Editing a minibinder against a Thermoleptolyngbya peptidoglycan-binding protein

The target was a peptidoglycan-binding protein from Thermoleptolyngbya.

Target sequence: MKTVYSLQQFIAVLSGLGYFANSDANSDSLQNNPQPEQRKGQSQRARDDLQLAICTFQAHYGLPLTGEADQPTQEKARQLIRNLHHGLKQTVSPDLSISEFYGPRTVSAVQQFQAQHRLPATGVATASVRSAIEEDLKQQLRQALGRAGNRRTPCPCAN

Starting binder: SPEPRYNMQGFSLTERQVPAAVRFFLKNKGKSSEEMYRLYQKEFPNSMPKMTFEEFKKIFKGQ

Co-folded model of the target and the binder:
Amino acid sequence: MKTVYSLQQFIAVLSGLGYFANSDANSDSLQNNPQPEQRKGQSQRARDDLQLAICTFQAHYGLPLTGEADQPTQEKARQLIRNLHHGLKQTVSPDLSISEFYGPRTVSAVQQFQAQHRLPATGVATASVRSAIEEDLKQQLRQALGRAGNRRTPCPCAN
Amino acid sequence: SPEPRYNMQGFSLTERQVPAAVRFFLKNKGKSSEEMYRLYQKEFPNSMPKMTFEEFKKIFKGQ
Repeated sequence: MKTVYSLQQFIAVLSGLGYFANSDANSDSLQNNPQPEQRKGQSQRARDDLQLAICTFQAHYGLPLTGEADQPTQEKARQLIRNLHHGLKQTVSPDLSISEFYGPRTVSAVQQFQAQHRLPATGVATASVRSAIEEDLKQQLRQALGRAGNRRTPCPCAN
Repeated sequence: SPEPRYNMQGFSLTERQVPAAVRFFLKNKGKSSEEMYRLYQKEFPNSMPKMTFEEFKKIFKGQ
């Protein structure tokens, strides 16, 4: 029943959540000086970058700082992706299926949301983008409740 | 939310405390649990949550 991510799928999920791309939440904190980006060990750099992304994700969500895509880390990632898809489905992409992957349809839906909100259409659902989706849903709810339950309009029977 | 609530085994961290924890882990990974704990207490006497050794191990060593 639960998705077990392949390494590539998990990297795509973290990348989609903003843990490899420039994001407000982690861009400054992920570049330790002296990060050896100028070295020629490309396989070692890729592993180091992944460990850094995993550790930052783990710290953000109160998980053990293992630097590994362990069971609790994957469970949190699945939860965030499902929540993201629910938000995108309710705002910009009604036909989006709720899943646990960050695939092309996820990228497109995030880009649609970003464009409608005058954000750079990166397709990366950073923490700030995810917060903007939640605020949009709250605004939709306030509009619905304001019509039905607030003192905004006098009851017609009272007029 | 601008300040995610992290329940790191009962500890709440701010957005600014998270980079400090990650830098600390990456700088000190490979050290023993006891040595990392001593260094944690020395580096963060007042700027990070106080932890017991067992709480520290759960967070920084996956134990």

All structures and binding effects described here were computed, and none was checked by experiment.

Trial 1, K61P, was predicted to be beneficial. In a loop near the binder's C-terminus, the lysine had made no lasting target contact, whereas proline rested against target P64. The ring probably added a small nonpolar contact and may have stiffened the loop. This design became the parent.

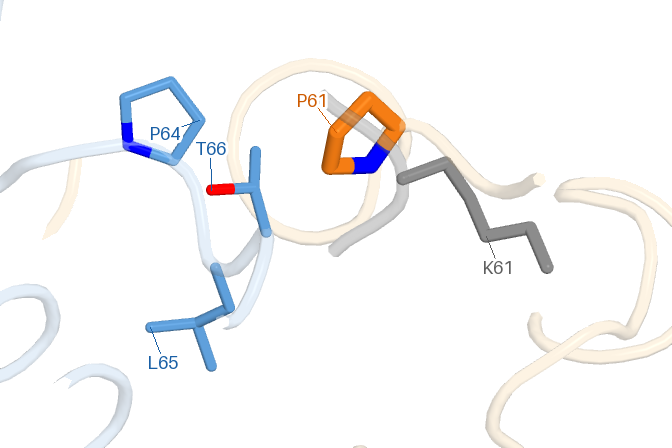
K61P near target P64, L65 and T66, with the old side chain in gray, the new one in orange and target residues in blue. Here and below, any dashes link polar atoms that lie close in one sampled model; only those that persist from model to model count as bonds in the text.

Trial 2 combined P4R+M8L+G30N, also predicted to be beneficial. On the binder's first strand, M8 had touched target A59 and L65, while L8 touched G62 and L65. In the loops, R4 grazed target A127, which proline had not, and position 30 stayed out of contact. Binder Q9 also gained packing against target P64. No edit could be credited alone, and all three were carried forward.

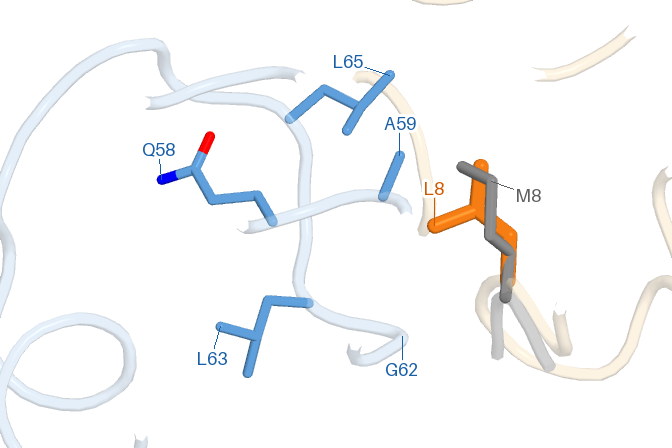
M8L beside target A59, G62 and L65.

In trial 3, I59F was predicted to be strongly deleterious. This residue in the binder's third helix kept both its packing and its backbone-to-backbone hydrogen bond with target L65. Contacts shifted around it, however, with binder L8 losing target L65 and binder F25 losing G67. The larger ring may have crowded its neighbors, and the parent kept isoleucine.

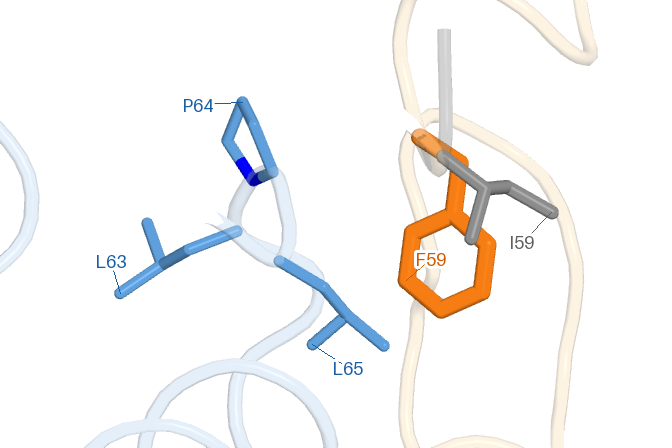
I59F beside target L63, P64 and L65.

Trial 4 tested F25Y, and the prediction was strongly deleterious. From the binder's first helix, phenylalanine had covered target C55, L65, T66 and G67. Tyrosine retained C55 and L65 and hydrogen-bonded to the L65 backbone, but lost T66 and G67. The new bond probably did not repay the cost of fitting a hydroxyl into a closely packed site, so F25 stayed.

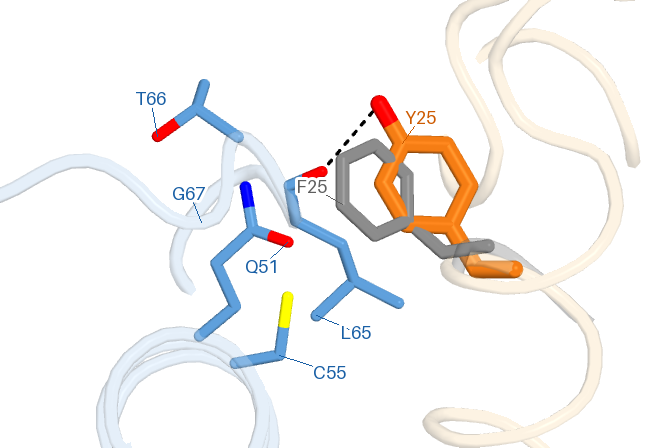
F25Y among target C55, L65, T66 and G67.

R4L, in trial 5, was predicted to be deleterious and was dropped. Arginine's glancing contact with target A127 disappeared. A long, polar side chain may suit this peripheral loop better than leucine, though so faint a contact explained little.

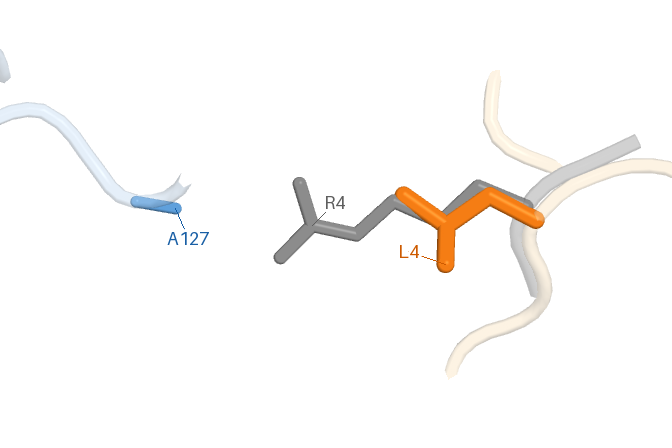
R4L near target A127.

For trial 6, P19E, the predicted effect was beneficial. Neither residue had a steady target contact, and elsewhere binder L8 lost its packing on target L65, as did binder Q9 on P64. The contacts therefore did not explain the gain. Position 19 lies in the first helix, so replacing proline may have steadied the segment that presents binder V18, V22 and F25. This became the new parent.

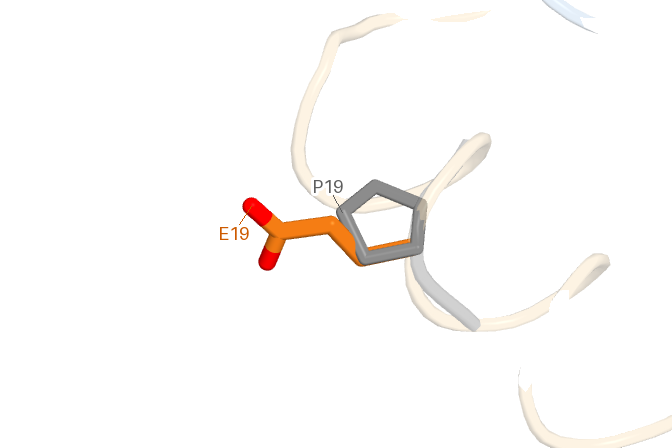
P19E, with no target residue close enough to be drawn.

Trial 7 was Y6A, predicted to be strongly deleterious. Tyrosine on the binder's first strand had leaned against target H60. Alanine still reached H60, but a methyl group offers far less surface than an aromatic ring, which probably mattered. Binder F25 and K29 also lost target G67 and Q51, respectively. Y6 was retained.

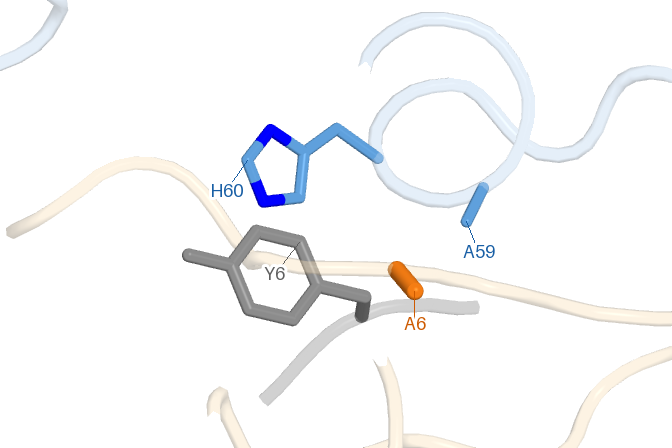
Y6A beside target A59 and H60.

The edits of trial 8, Q9A+I59L+F60Y, were together predicted to be strongly deleterious and were discarded. Alanine could not make the hydrogen bond from binder Q9 to the backbone of target G62. Binder L59 and Y60 preserved their predecessors' contacts with target L65, but binder P61 came away from target P64. Either the missing bond or altered packing could have been responsible.

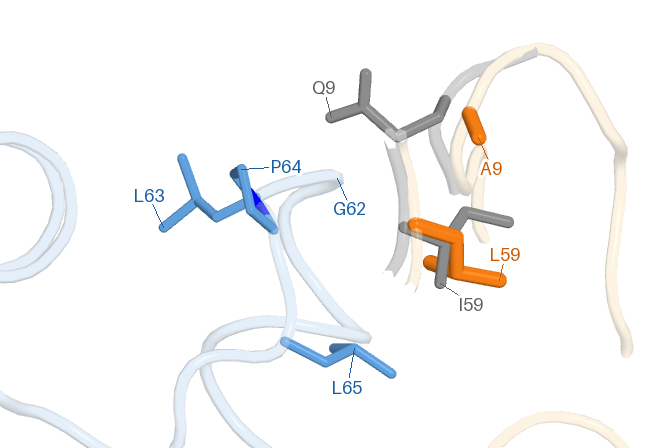
I59L and Q9A near target G62, P64 and L65.

Trial 9, K29R, came out neutral in the prediction. In the loop after the binder's first helix, lysine had packed against target Q51. Arginine instead hydrogen-bonded to Q51 and the T66 backbone and formed a salt bridge with target E68. Polar contacts at an interface edge compete with water, which may be why they brought no net gain. The parent was unchanged.

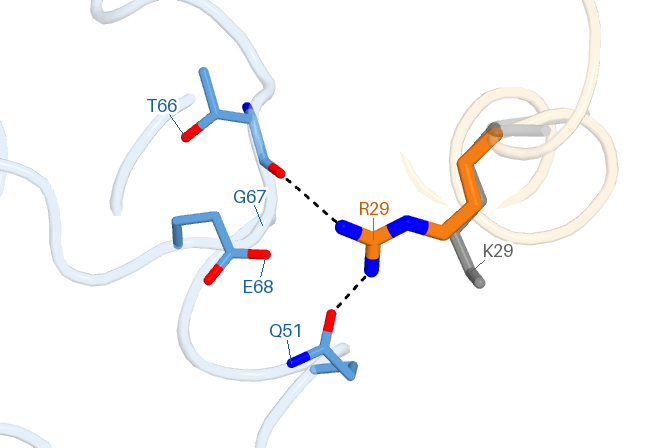
K29R with target Q51, T66 and E68.

A strongly deleterious effect was predicted for trial 10, Q9H+E15N+P61N. Binder Q9 had hydrogen-bonded to the target G62 backbone, and binder E15, in the first helix, to target H60. Their replacements only brushed those partners, while N61 lost proline's contact with target P64. Each loss was a plausible contributor, and none of the edits was kept.

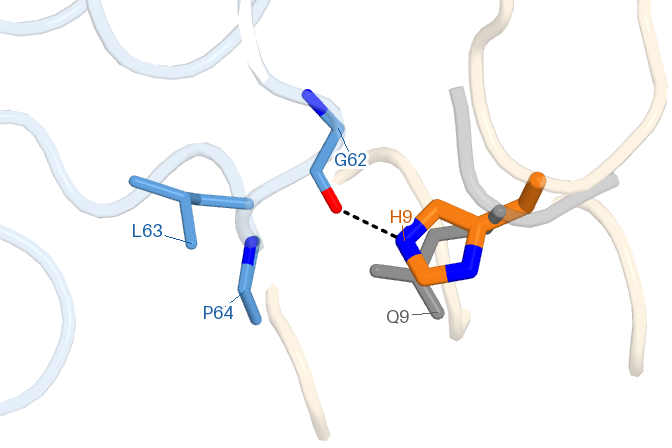
Q9H near target G62, L63 and P64.

Trial 11 introduced N7E+V18I+P61R, which was predicted to be deleterious. On the strand, E7 skimmed target A59 as well as the G62 that asparagine had skimmed. The larger I18 added target H60 to valine's contact with A59, but R61 left target P64 uncovered. Losing the proline may have outweighed the extra packing, although the edits were not separated. The parent stood.

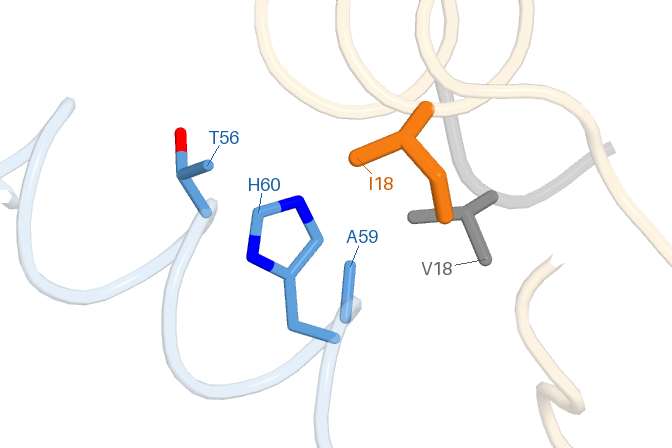
V18I beside target T56, A59 and H60.

In trial 12, E15Y+V22Y+P61W was predicted to be strongly deleterious and was set aside. The parent's E15, V22 and P61 had engaged target H60, C55 and P64, respectively. With three bulky aromatics in their place, the binder could not be positioned reliably on the target, so no new contacts could be trusted. Crowding was one possible cause.

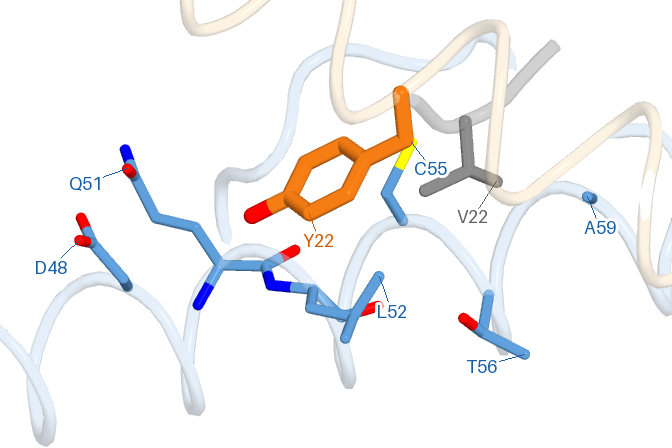
V22Y near target L52, C55 and A59.

A21I+L26T+K58L made up trial 13, with a deleterious predicted result. In the binder's first helix, L26 had lain against target Q51 and L52, but the smaller, more polar threonine only grazed L52. Binder I21 and L58 remained as marginal to target L65 and P64 as the residues they replaced. Reduced packing at position 26 seemed the likeliest cost, though it was not isolated, and the set was dropped.

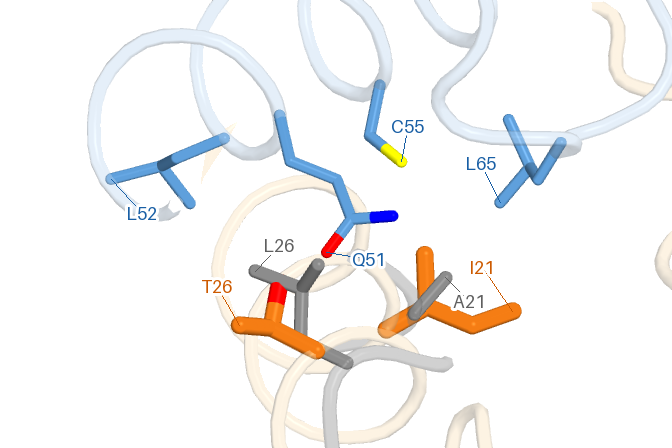
L26T and A21I near target Q51, L52, C55 and L65.

Trial 14, Q9T+A21F+K29Q, was predicted to be strongly deleterious. Threonine lost glutamine's hydrogen bond to target G62, and Q29 kept only a faint contact with target Q51. Binder F21 packed against target L65, which alanine had hardly reached, but binder F25 lost target T66 and G67. The added ring may have disturbed its helical neighbor, though the missing bond could also have mattered. Nothing was carried forward.

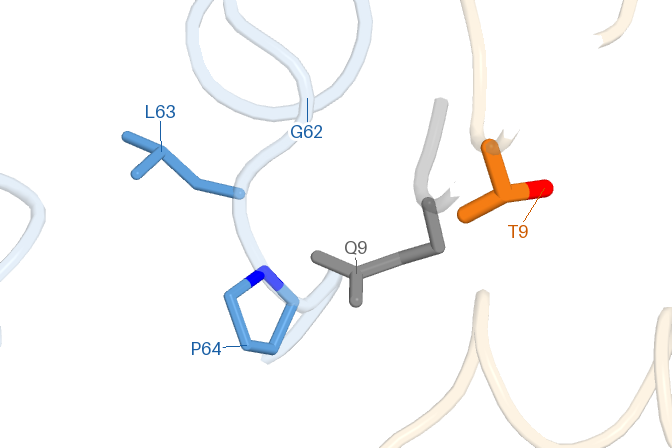
Q9T near target G62, L63 and P64.

For L8M+F25Y+L26F in trial 15, the prediction was again strongly deleterious. Binder M8 kept target A59 and exchanged G62 for L65, while F26 kept leucine's partners, target Q51 and L52. This time Y25 held all of phenylalanine's contacts and added hydrogen bonds to target Q51 and the T66 backbone. The contacts thus did not explain the decline, although it agreed with trial 4 in suggesting that the hydroxyl was costly. The parent remained.

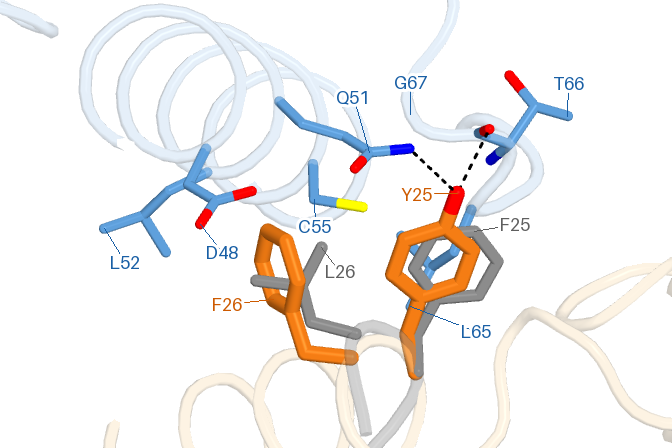
F25Y and L26F among target Q51, L52, C55, L65 and T66.

Trial 16 changed the binder's C-terminal loop with F60M, predicted to be neutral. Methionine packed against target L65 as phenylalanine had, suggesting that a sizable nonpolar side chain sufficed without a ring. Binder F25 lost target G67 here too, so that loss alone was a poor guide to outcome. F60 stayed.

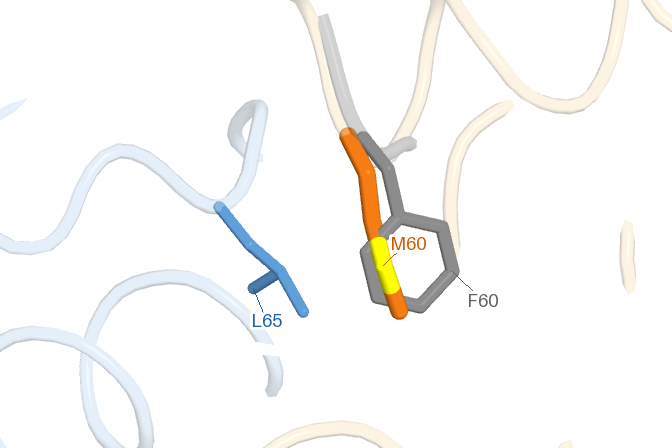
F60M beside target L65.

L8R, the edit in trial 17, was predicted to be strongly deleterious. Arginine touched target A59 and G62 just as leucine had, but it brought a charge to a small, uncharged patch. Partly burying that charge without a partner was the probable penalty, and the parent kept L8.

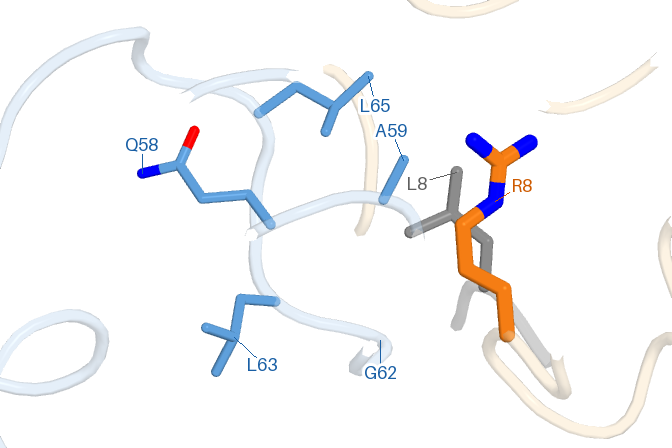
L8R beside target A59, G62 and L65.

In trial 18, K29Y was predicted to be neutral and was not adopted. Lysine's packing against target Q51 shrank to a light touch with tyrosine. Together with K29R, this suggested that the position contributed little whichever of these side chains it carried.

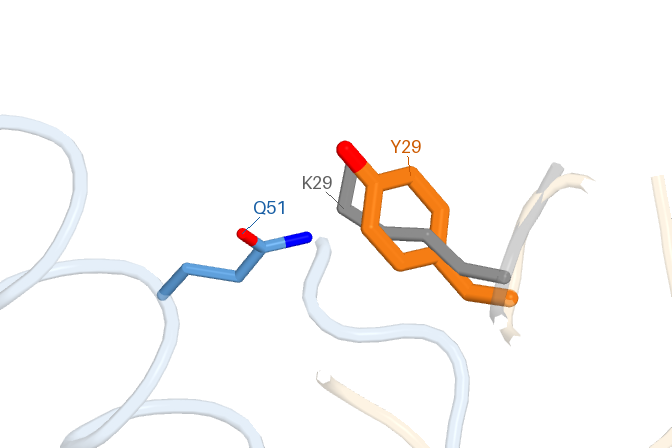
K29Y near target Q51.

The best design overall was the parent from trial 6, carrying P4R+M8L+P19E+G30N+K61P. It was predicted to be a large improvement on the start, and its interface was modeled with confidence.

Final binder: SPERRYNLQGFSLTERQVEAAVRFFLKNKNKSSEEMYRLYQKEFPNSMPKMTFEEFKKIFPGQ

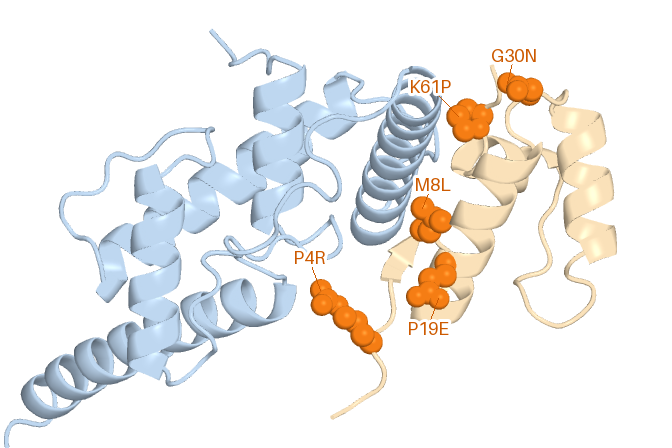
The whole final complex, with the target in pale blue, the binder in pale orange and side chains that differ from the start as orange spheres.

The predictions favored a closely fitted, mostly nonpolar surface over the target's Q51 to H60 helix and G62 to G67 loop. Around target C55 and L65, that meant binder F25 without a hydroxyl, I59 with its backbone hydrogen bond, and phenylalanine or methionine at 60. Target A59, H60 and P64 were best served by an uncharged leucine at binder position 8, the ring of Y6 and proline at 61. Away from direct packing, the models preferred glutamate to proline at binder position 19 and arginine to leucine at 4, while 29 accepted lysine, arginine or tyrosine.

With less certainty, since these were changed only in combinations, the predictions favored keeping the hydrogen bonds from binder Q9 and E15 to target G62 and H60, and the aliphatic packing of binder V18, V22 and L26 along the target helix. They argued against charge at binder position 8, extra bulk at 59 and trimming Y6, and they gave no reward for added hydrogen bonds at 25 or 29.